Mutational analysis of a nanobody designed against a DUF2442 domain-containing protein

The starting design is a 120-residue nanobody (VHH) modelled against a DUF2442 domain-containing protein from Acidobacteriota.

Target sequence: MIKIIEARALSPYRLYVKFSDGEEGEIDLSALAGQGVFAAWNDPEFFKRVHISSTGRSLEWGNLIDLCADSLYMSLTGQSPQELFPKLAHEGMRA

Starting design: EVQLVESGGGLVQAGGSLRLSCAASGFPISMANVYWYRQAPGKEREWVAAILSGGSTNYADSVKGRFTISRDNSKNTVYLQMNSLKPEDTAVYYCNVLRLLPNGGAENYWGQGTQVTVSS

Numbering is sequential along each chain rather than by antibody convention. All three binding loops (CDRs) meet the target. In CDR1, Met31 rests against target Asp70 and Phe85. In CDR2, Leu52, Ser53 and Gly54 gather around target Asp66. In CDR3, Leu98 contacts target Leu32 and Phe38, while Leu100 sits among target Leu29, Leu67, Ser71, Leu72 and Ser75. Each variant is made from the current lead, initially this design. All structures and binding effects are computed estimates that await experimental confirmation.

1. With G104H, predicted binding is essentially unaffected. In CDR3, Gly104 makes a backbone-to-backbone hydrogen bond with target Ser75. Histidine keeps it and adds bonds to the backbone of target Glu26, Asp28 and Leu76. The extra contacts bring no clear advantage, and the mutation is not kept.

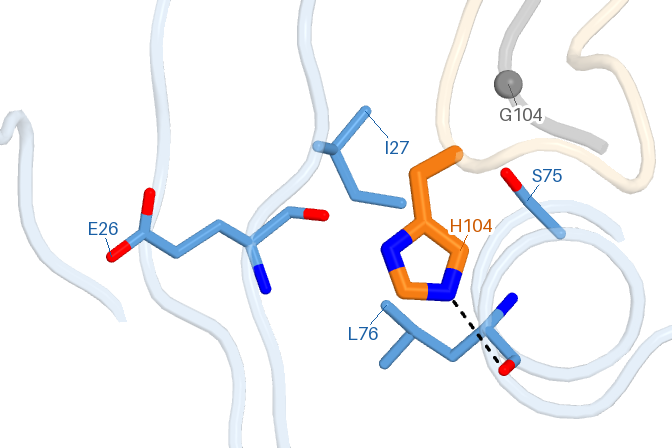
G104H beside target Glu26, Ile27, Ser75 and Leu76, with the old side chain gray, the new one orange and target residues blue. These views use one predicted model apiece and draw its polar contacts as dashes; the text follows the consensus of the predictions, so the two can differ.

2. Carrying L101F and N103S, the binder is expected to attach less firmly. These CDR3 positions originally only graze the target around Ser75, yet the variant has no reliable modelled placement. Such light contacts do not explain the loss, and the pair is dropped.

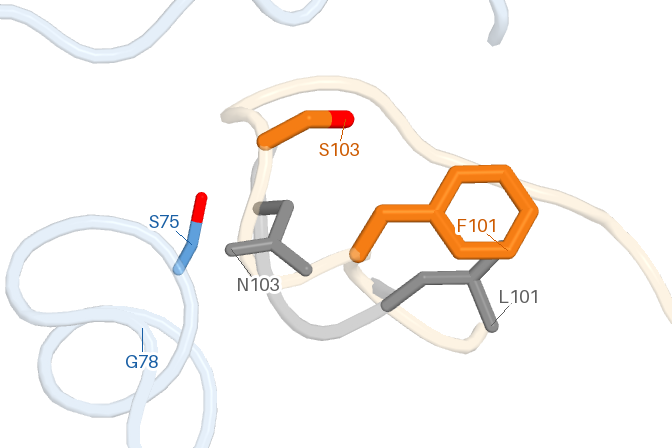
L101F and N103S near target Ser75 and Gly78.

3. Modelling suggests that, with L52R, L100W and L101Q, the binder loses much of its affinity. Leu52 lies against target Leu64 and Asp66, and Leu100 occupies a leucine-rich pocket. Added charge at the first site or bulk at the second may disturb the fit, but no dependable structure emerges and the effects cannot be separated. The current lead stands.

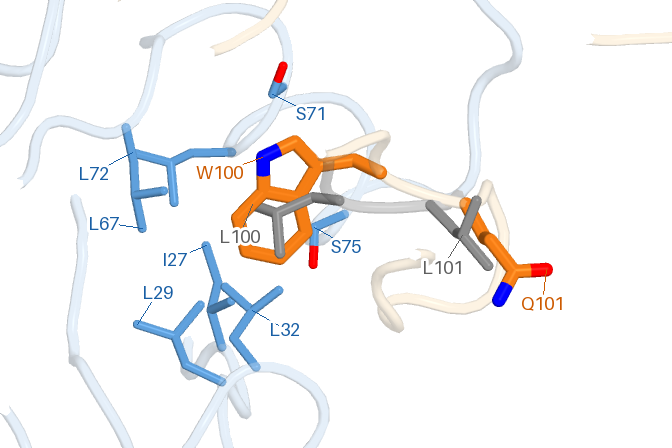
L100W and L101Q with target residues including Leu29, Leu67, Leu72 and Ser75.

4. L100F, compared with the current lead, is predicted to reduce affinity. Here the pocket residue changes alone, and the binder's position becomes uncertain. Phenylalanine is also hydrophobic, so its broad, rigid ring may simply fit poorly among target Leu29, Leu67 and Leu72. Leucine stays.

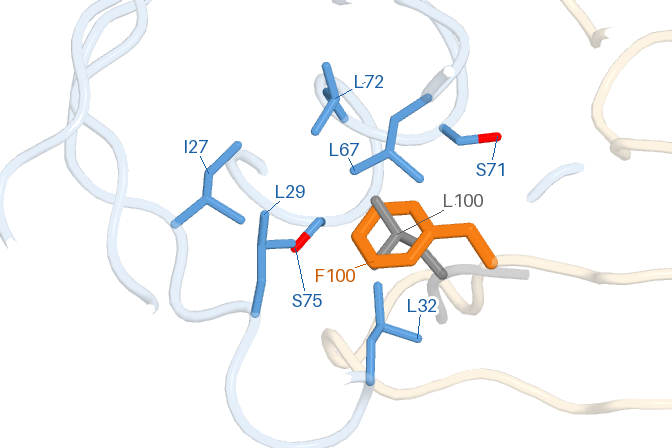
L100F among target Leu29, Leu32, Leu67, Ser71, Leu72 and Ser75.

5. Carrying L52I and E107D, the modelled complex appears far less stable than the current lead. Glu107 in CDR3 has no persistent target contact, which casts suspicion on position 52, where isoleucine branches closer to the backbone and could alter packing against target Leu64 and Asp66. Without a trustworthy structure this remains conjecture. Neither mutation is kept.

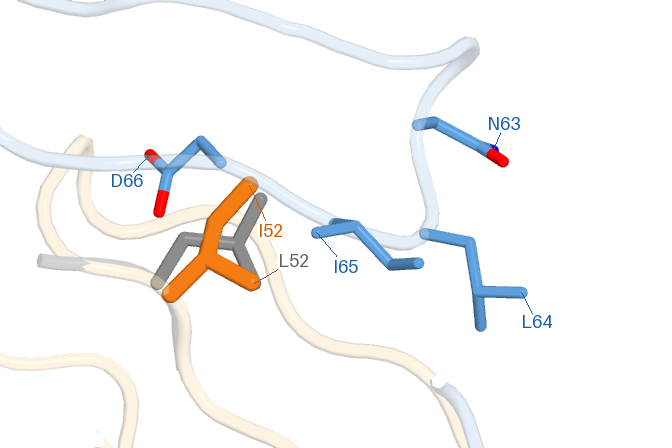
L52I beside target Asn63, Leu64, Ile65 and Asp66.

6. The set S53N, L100I and N108Y is predicted to underperform the current lead by a wide margin. It replaces the pocket leucine and two hydrogen-bonding side chains, Ser53 (to target Asp66) and Asn108 (to target Gln35). No convincing arrangement is found, and any of the three could be responsible. The set is discarded.

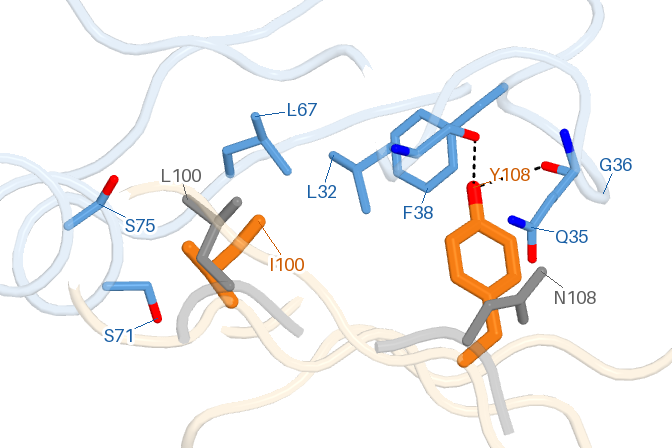
L100I and N108Y with target residues including Leu32, Gln35, Phe38 and Leu67.

7. With L98M and G104E, computed binding is about the same. Methionine, flexible and nonpolar, preserves the packing of Leu98 against target Leu32 and Phe38. Glu104 retains the backbone bond to target Ser75 and also touches target Asp28. The conserved contacts fit the neutral result, and the current lead is unchanged.

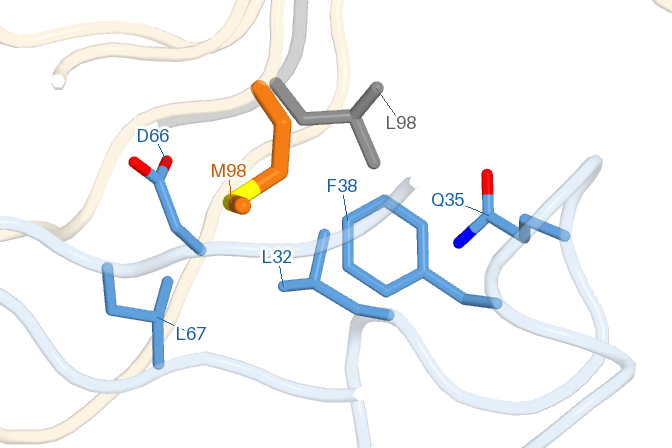
L98M with target Leu32, Gln35, Phe38, Asp66 and Leu67.

8. Carrying S53Q, the binder is predicted to hold the target less firmly. Ser53 bonds to target Asp66 through both its backbone and its hydroxyl. Glutamine is polar too, but may be too long for that close geometry, although its placement is unresolved. Serine is retained.

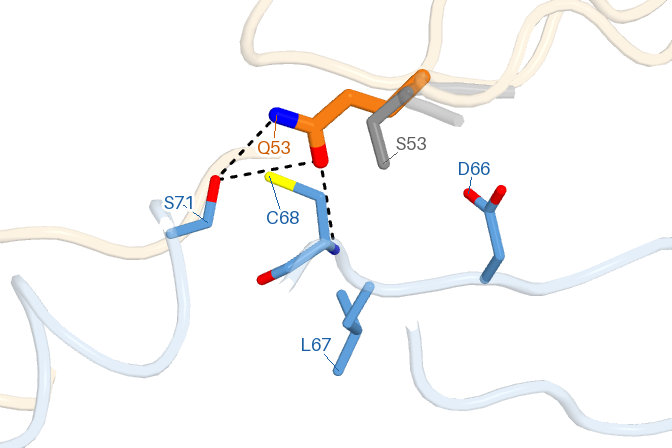
S53Q beside target Asp66, Leu67, Cys68 and Ser71.

9. Modelling suggests that, with N103H and G104Q, the binder retains its affinity. His103 turns a glancing contact with target Gly78 into packing. Gln104 exchanges the backbone bond to target Ser75 for bonds to the backbone of target Glu26 and Asp28. This stretch of CDR3 seems tolerant, but the pair is not adopted.

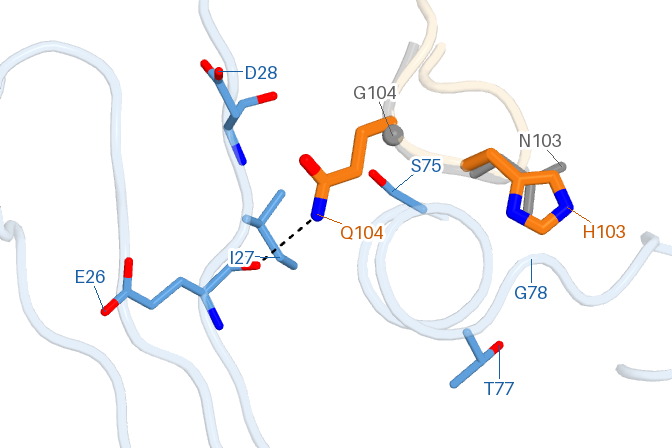
N103H and G104Q with target residues including Glu26, Asp28, Ser75 and Gly78.

10. N103F, compared with the current lead, is predicted to preserve affinity. Where asparagine only brushes the surface, phenylalanine lies against target Thr77 and Gly78, and its backbone bonds to that of target Ser75. Added contact in this region again yields no clear gain, so Asn103 stays.

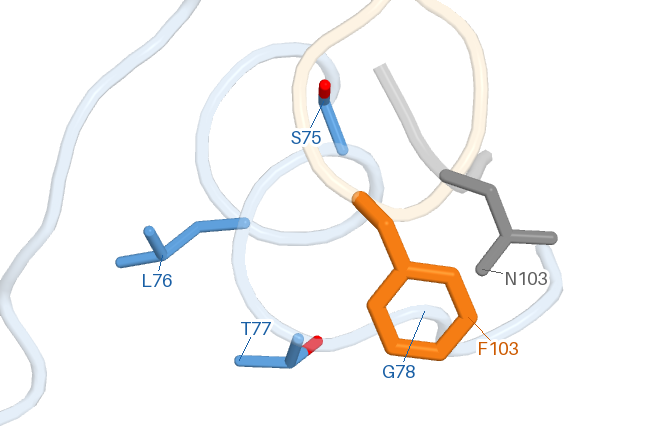
N103F beside target Ser75, Leu76, Thr77 and Gly78.

11. Carrying A106W, the computed complex appears much less stable than the current lead. In CDR3, the small Ala106 sits against Ala31 and Leu32 of a target helix. There is probably too little room for tryptophan, and the variant settles into no well-defined orientation. Alanine is kept.

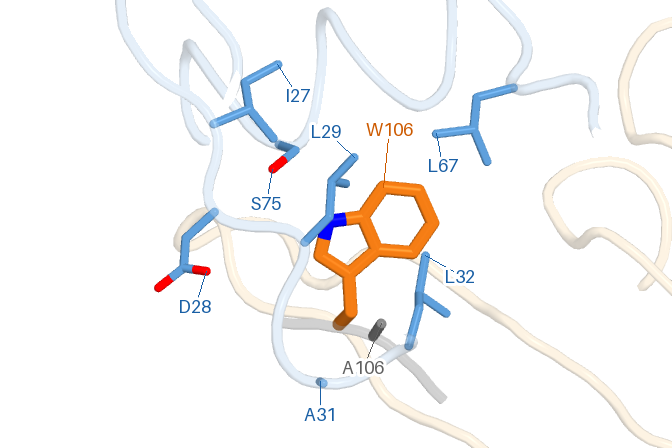
A106W with target residues including Leu29, Ala31 and Leu32.

12. The pair N33E and L100H is predicted to outperform the current lead, and is carried forward. In CDR1, Asn33 contacts target Asp66, whereas Glu33 lies against target Phe38. His100 packs against target Leu32 and Leu72 and hydrogen-bonds to target Ser71 and Ser75. Its polar ring may suit this mixed pocket, offering bonds that leucine and phenylalanine side chains cannot. The binder also shifts: its Phe27 gains contact with target Met74 and Pro81, while its Tyr35 and Trp47 release target Leu64. Neither mutation can be credited alone.

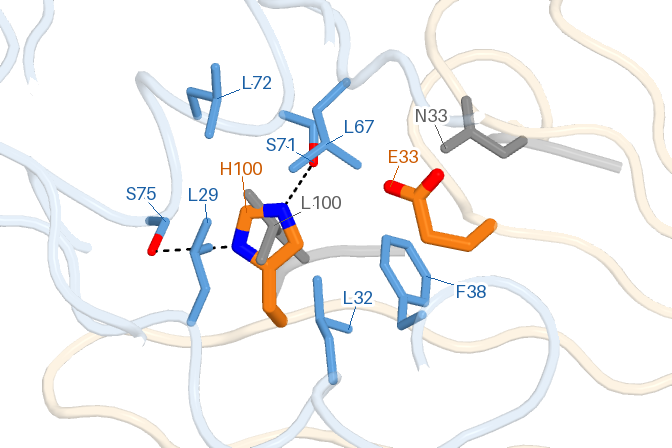
N33E and L100H with target residues including Leu32, Phe38, Ser71 and Ser75.

13. With G105R, predicted binding improves, and the variant becomes the current lead. This CDR3 position only skims target Ala31 before and after, so direct contacts do not explain the gain. Reduced loop flexibility or longer-range attraction to acidic target residues might contribute.

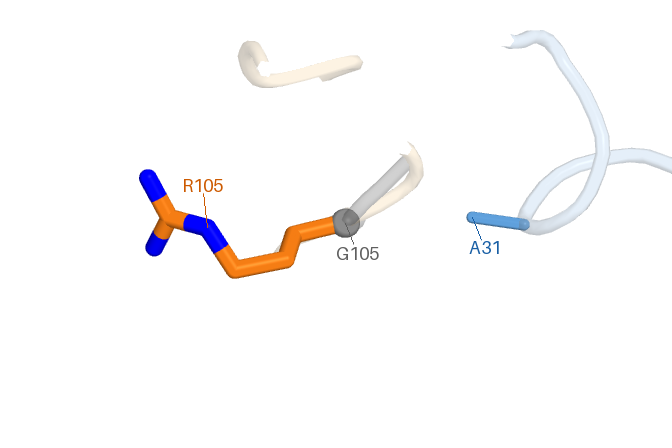
G105R near target Ala31.

14. Carrying G55K, the binder is expected to attach about as firmly as before. In the current lead, the backbone of Gly55 in CDR2 bonds to target Asp66. Lysine loses that bond and makes only marginal contact with the aspartate, despite their opposite charges. Glycine remains.

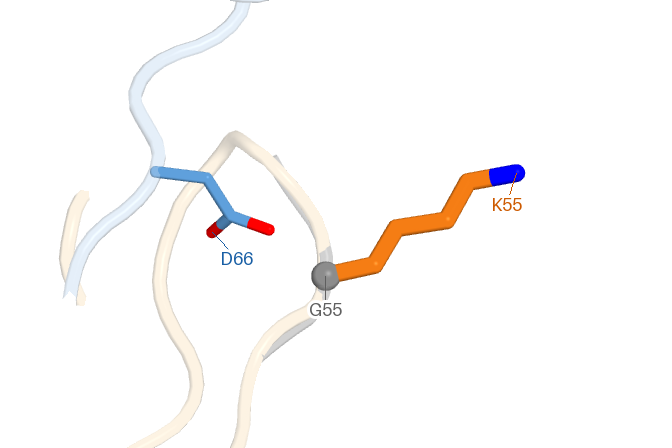
G55K near target Asp66.

15. Modelling suggests that, with L52F, S53G and L98A, the binder suffers a large loss of affinity. In the shifted interface, Leu52 contacts target Val37, Phe38 and Ile65, Ser53 bonds to the backbone of target Cys68, and Leu98 meets target Leu32. Enlarging the first and trimming the others could cause both crowding and gaps, though no reliable structure is available to show this. None is carried forward.

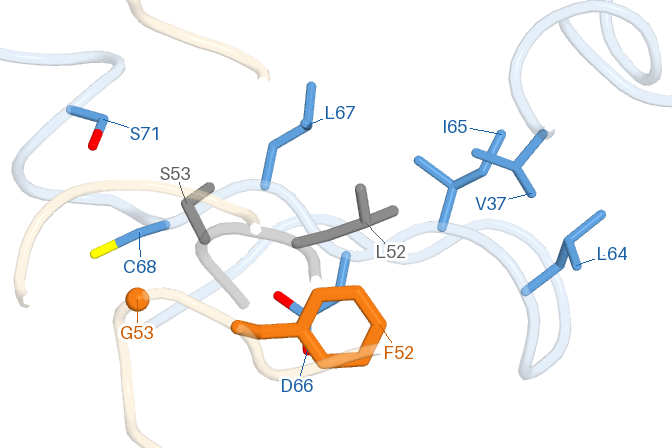
L52F and S53G with target residues including Val37, Ile65, Asp66 and Cys68.

16. S53D, compared with the current lead, is predicted to lower affinity. Aspartate keeps the bond to the backbone of target Cys68 and adds one to target Ser71, but places a negative charge close to target Asp66. Binder Phe27 also loses its packing against target Met74 and Pro81. Repulsion and lost packing plausibly outweigh the new contacts, and Ser53 stays.

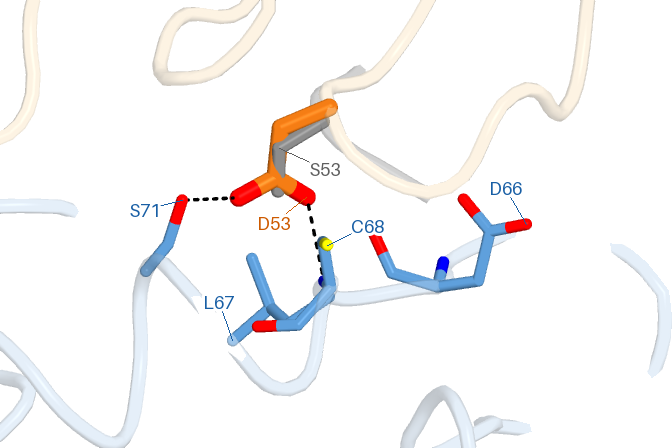
S53D beside target Asp66, Leu67, Cys68 and Ser71.

17. Carrying S56K, N58Q and E107D, the modelled complex appears more stable than the current lead, and all three are adopted. In CDR2, Lys56 gives up serine's side-chain bonds to target Leu64 and Asp66 but extends across target Glu60, Asn63, Ile65 and Asp66, an acidic surface that may favor its charge. Gln58 keeps asparagine's contacts with target Val37 and the Leu64 backbone, and also reaches the backbone of target Asn63. Position 107 still makes no lasting contact, and binder Tyr35 loses a bond to target Gln35. The CDR2 mutations are the likelier contributors, but neither is tested alone.

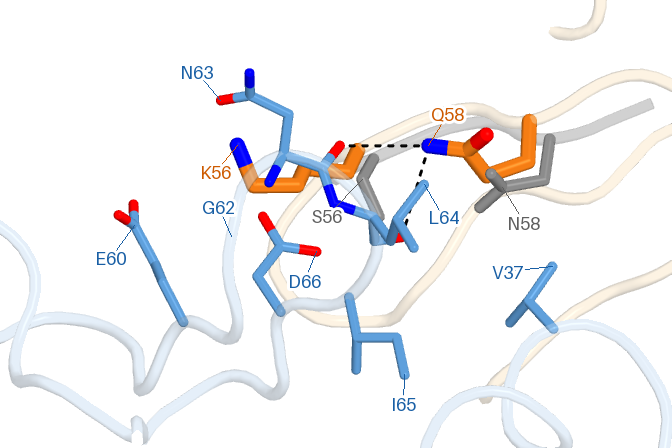
S56K and N58Q with target residues including Val37, Glu60, Asn63, Leu64 and Asp66.

18. S30E is predicted to underperform the current lead. This CDR1 position is at the fringe of target Cys68 with either side chain. Elsewhere, binder Gln58 loses its bond to target Asn63, while binder Pro28 and Gly54 gain contacts. These mixed changes offer no clear explanation, and the mutation is dropped.

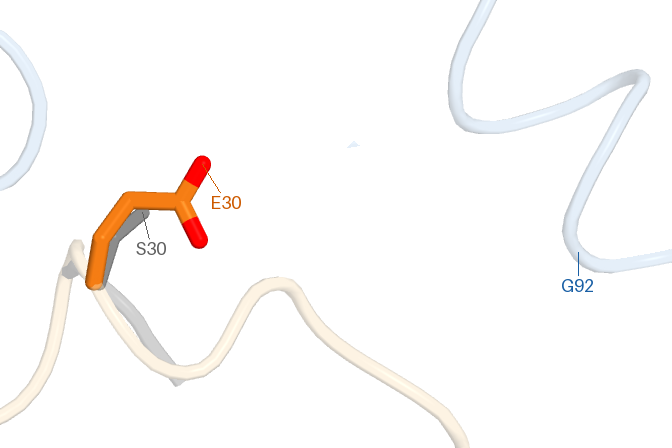
S30E shown with target Gly92.

The best design overall is variant 17, which carries N33E, S56K, N58Q, L100H, G105R and E107D. It is predicted to bind far better than the starting design, and its interface is modelled with confidence.

Final design: EVQLVESGGGLVQAGGSLRLSCAASGFPISMAEVYWYRQAPGKEREWVAAILSGGKTQYADSVKGRFTISRDNSKNTVYLQMNSLKPEDTAVYYCNVLRHLPNGRADNYWGQGTQVTVSS

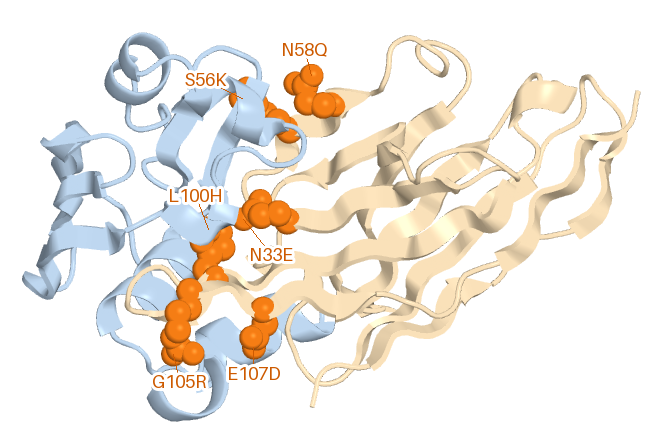
The whole final complex, with the target pale blue, the binder pale orange and side chains that differ from the start as orange spheres.

The predictions favor a binder whose CDR2 follows the target from Asn63 to Cys68. That means leucine at 52 against target Val37, Phe38 and Ile65, a small, neutral serine at 53 bonding to the target Cys68 backbone, and backbone bonds from positions 54 to 56 to target Asp66. Lysine at 56 and glutamine at 58, favored as part of a set, extend this contact. Binder Tyr35 and Trp47 cover target Gly36 and Val37, while binder Phe27 and Met31 provide nonpolar packing around target Met74.

In CDR3, the models favor leucine or methionine at 98, arginine at 105, a small residue at 106, and histidine at 100 in combination with Glu33 in CDR1. In the final model, His100 retains its packing against target Leu32 but not its bonds to the target serines, so their importance is uncertain. Positions 103 and 104 accept several larger side chains without clear benefit. The predictions argue against phenylalanine at 100, tryptophan at 106, glutamine or aspartate at 53, and glutamate at 30. Every variant that replaces Leu52 also fares far worse in the models, although each carries other mutations as well.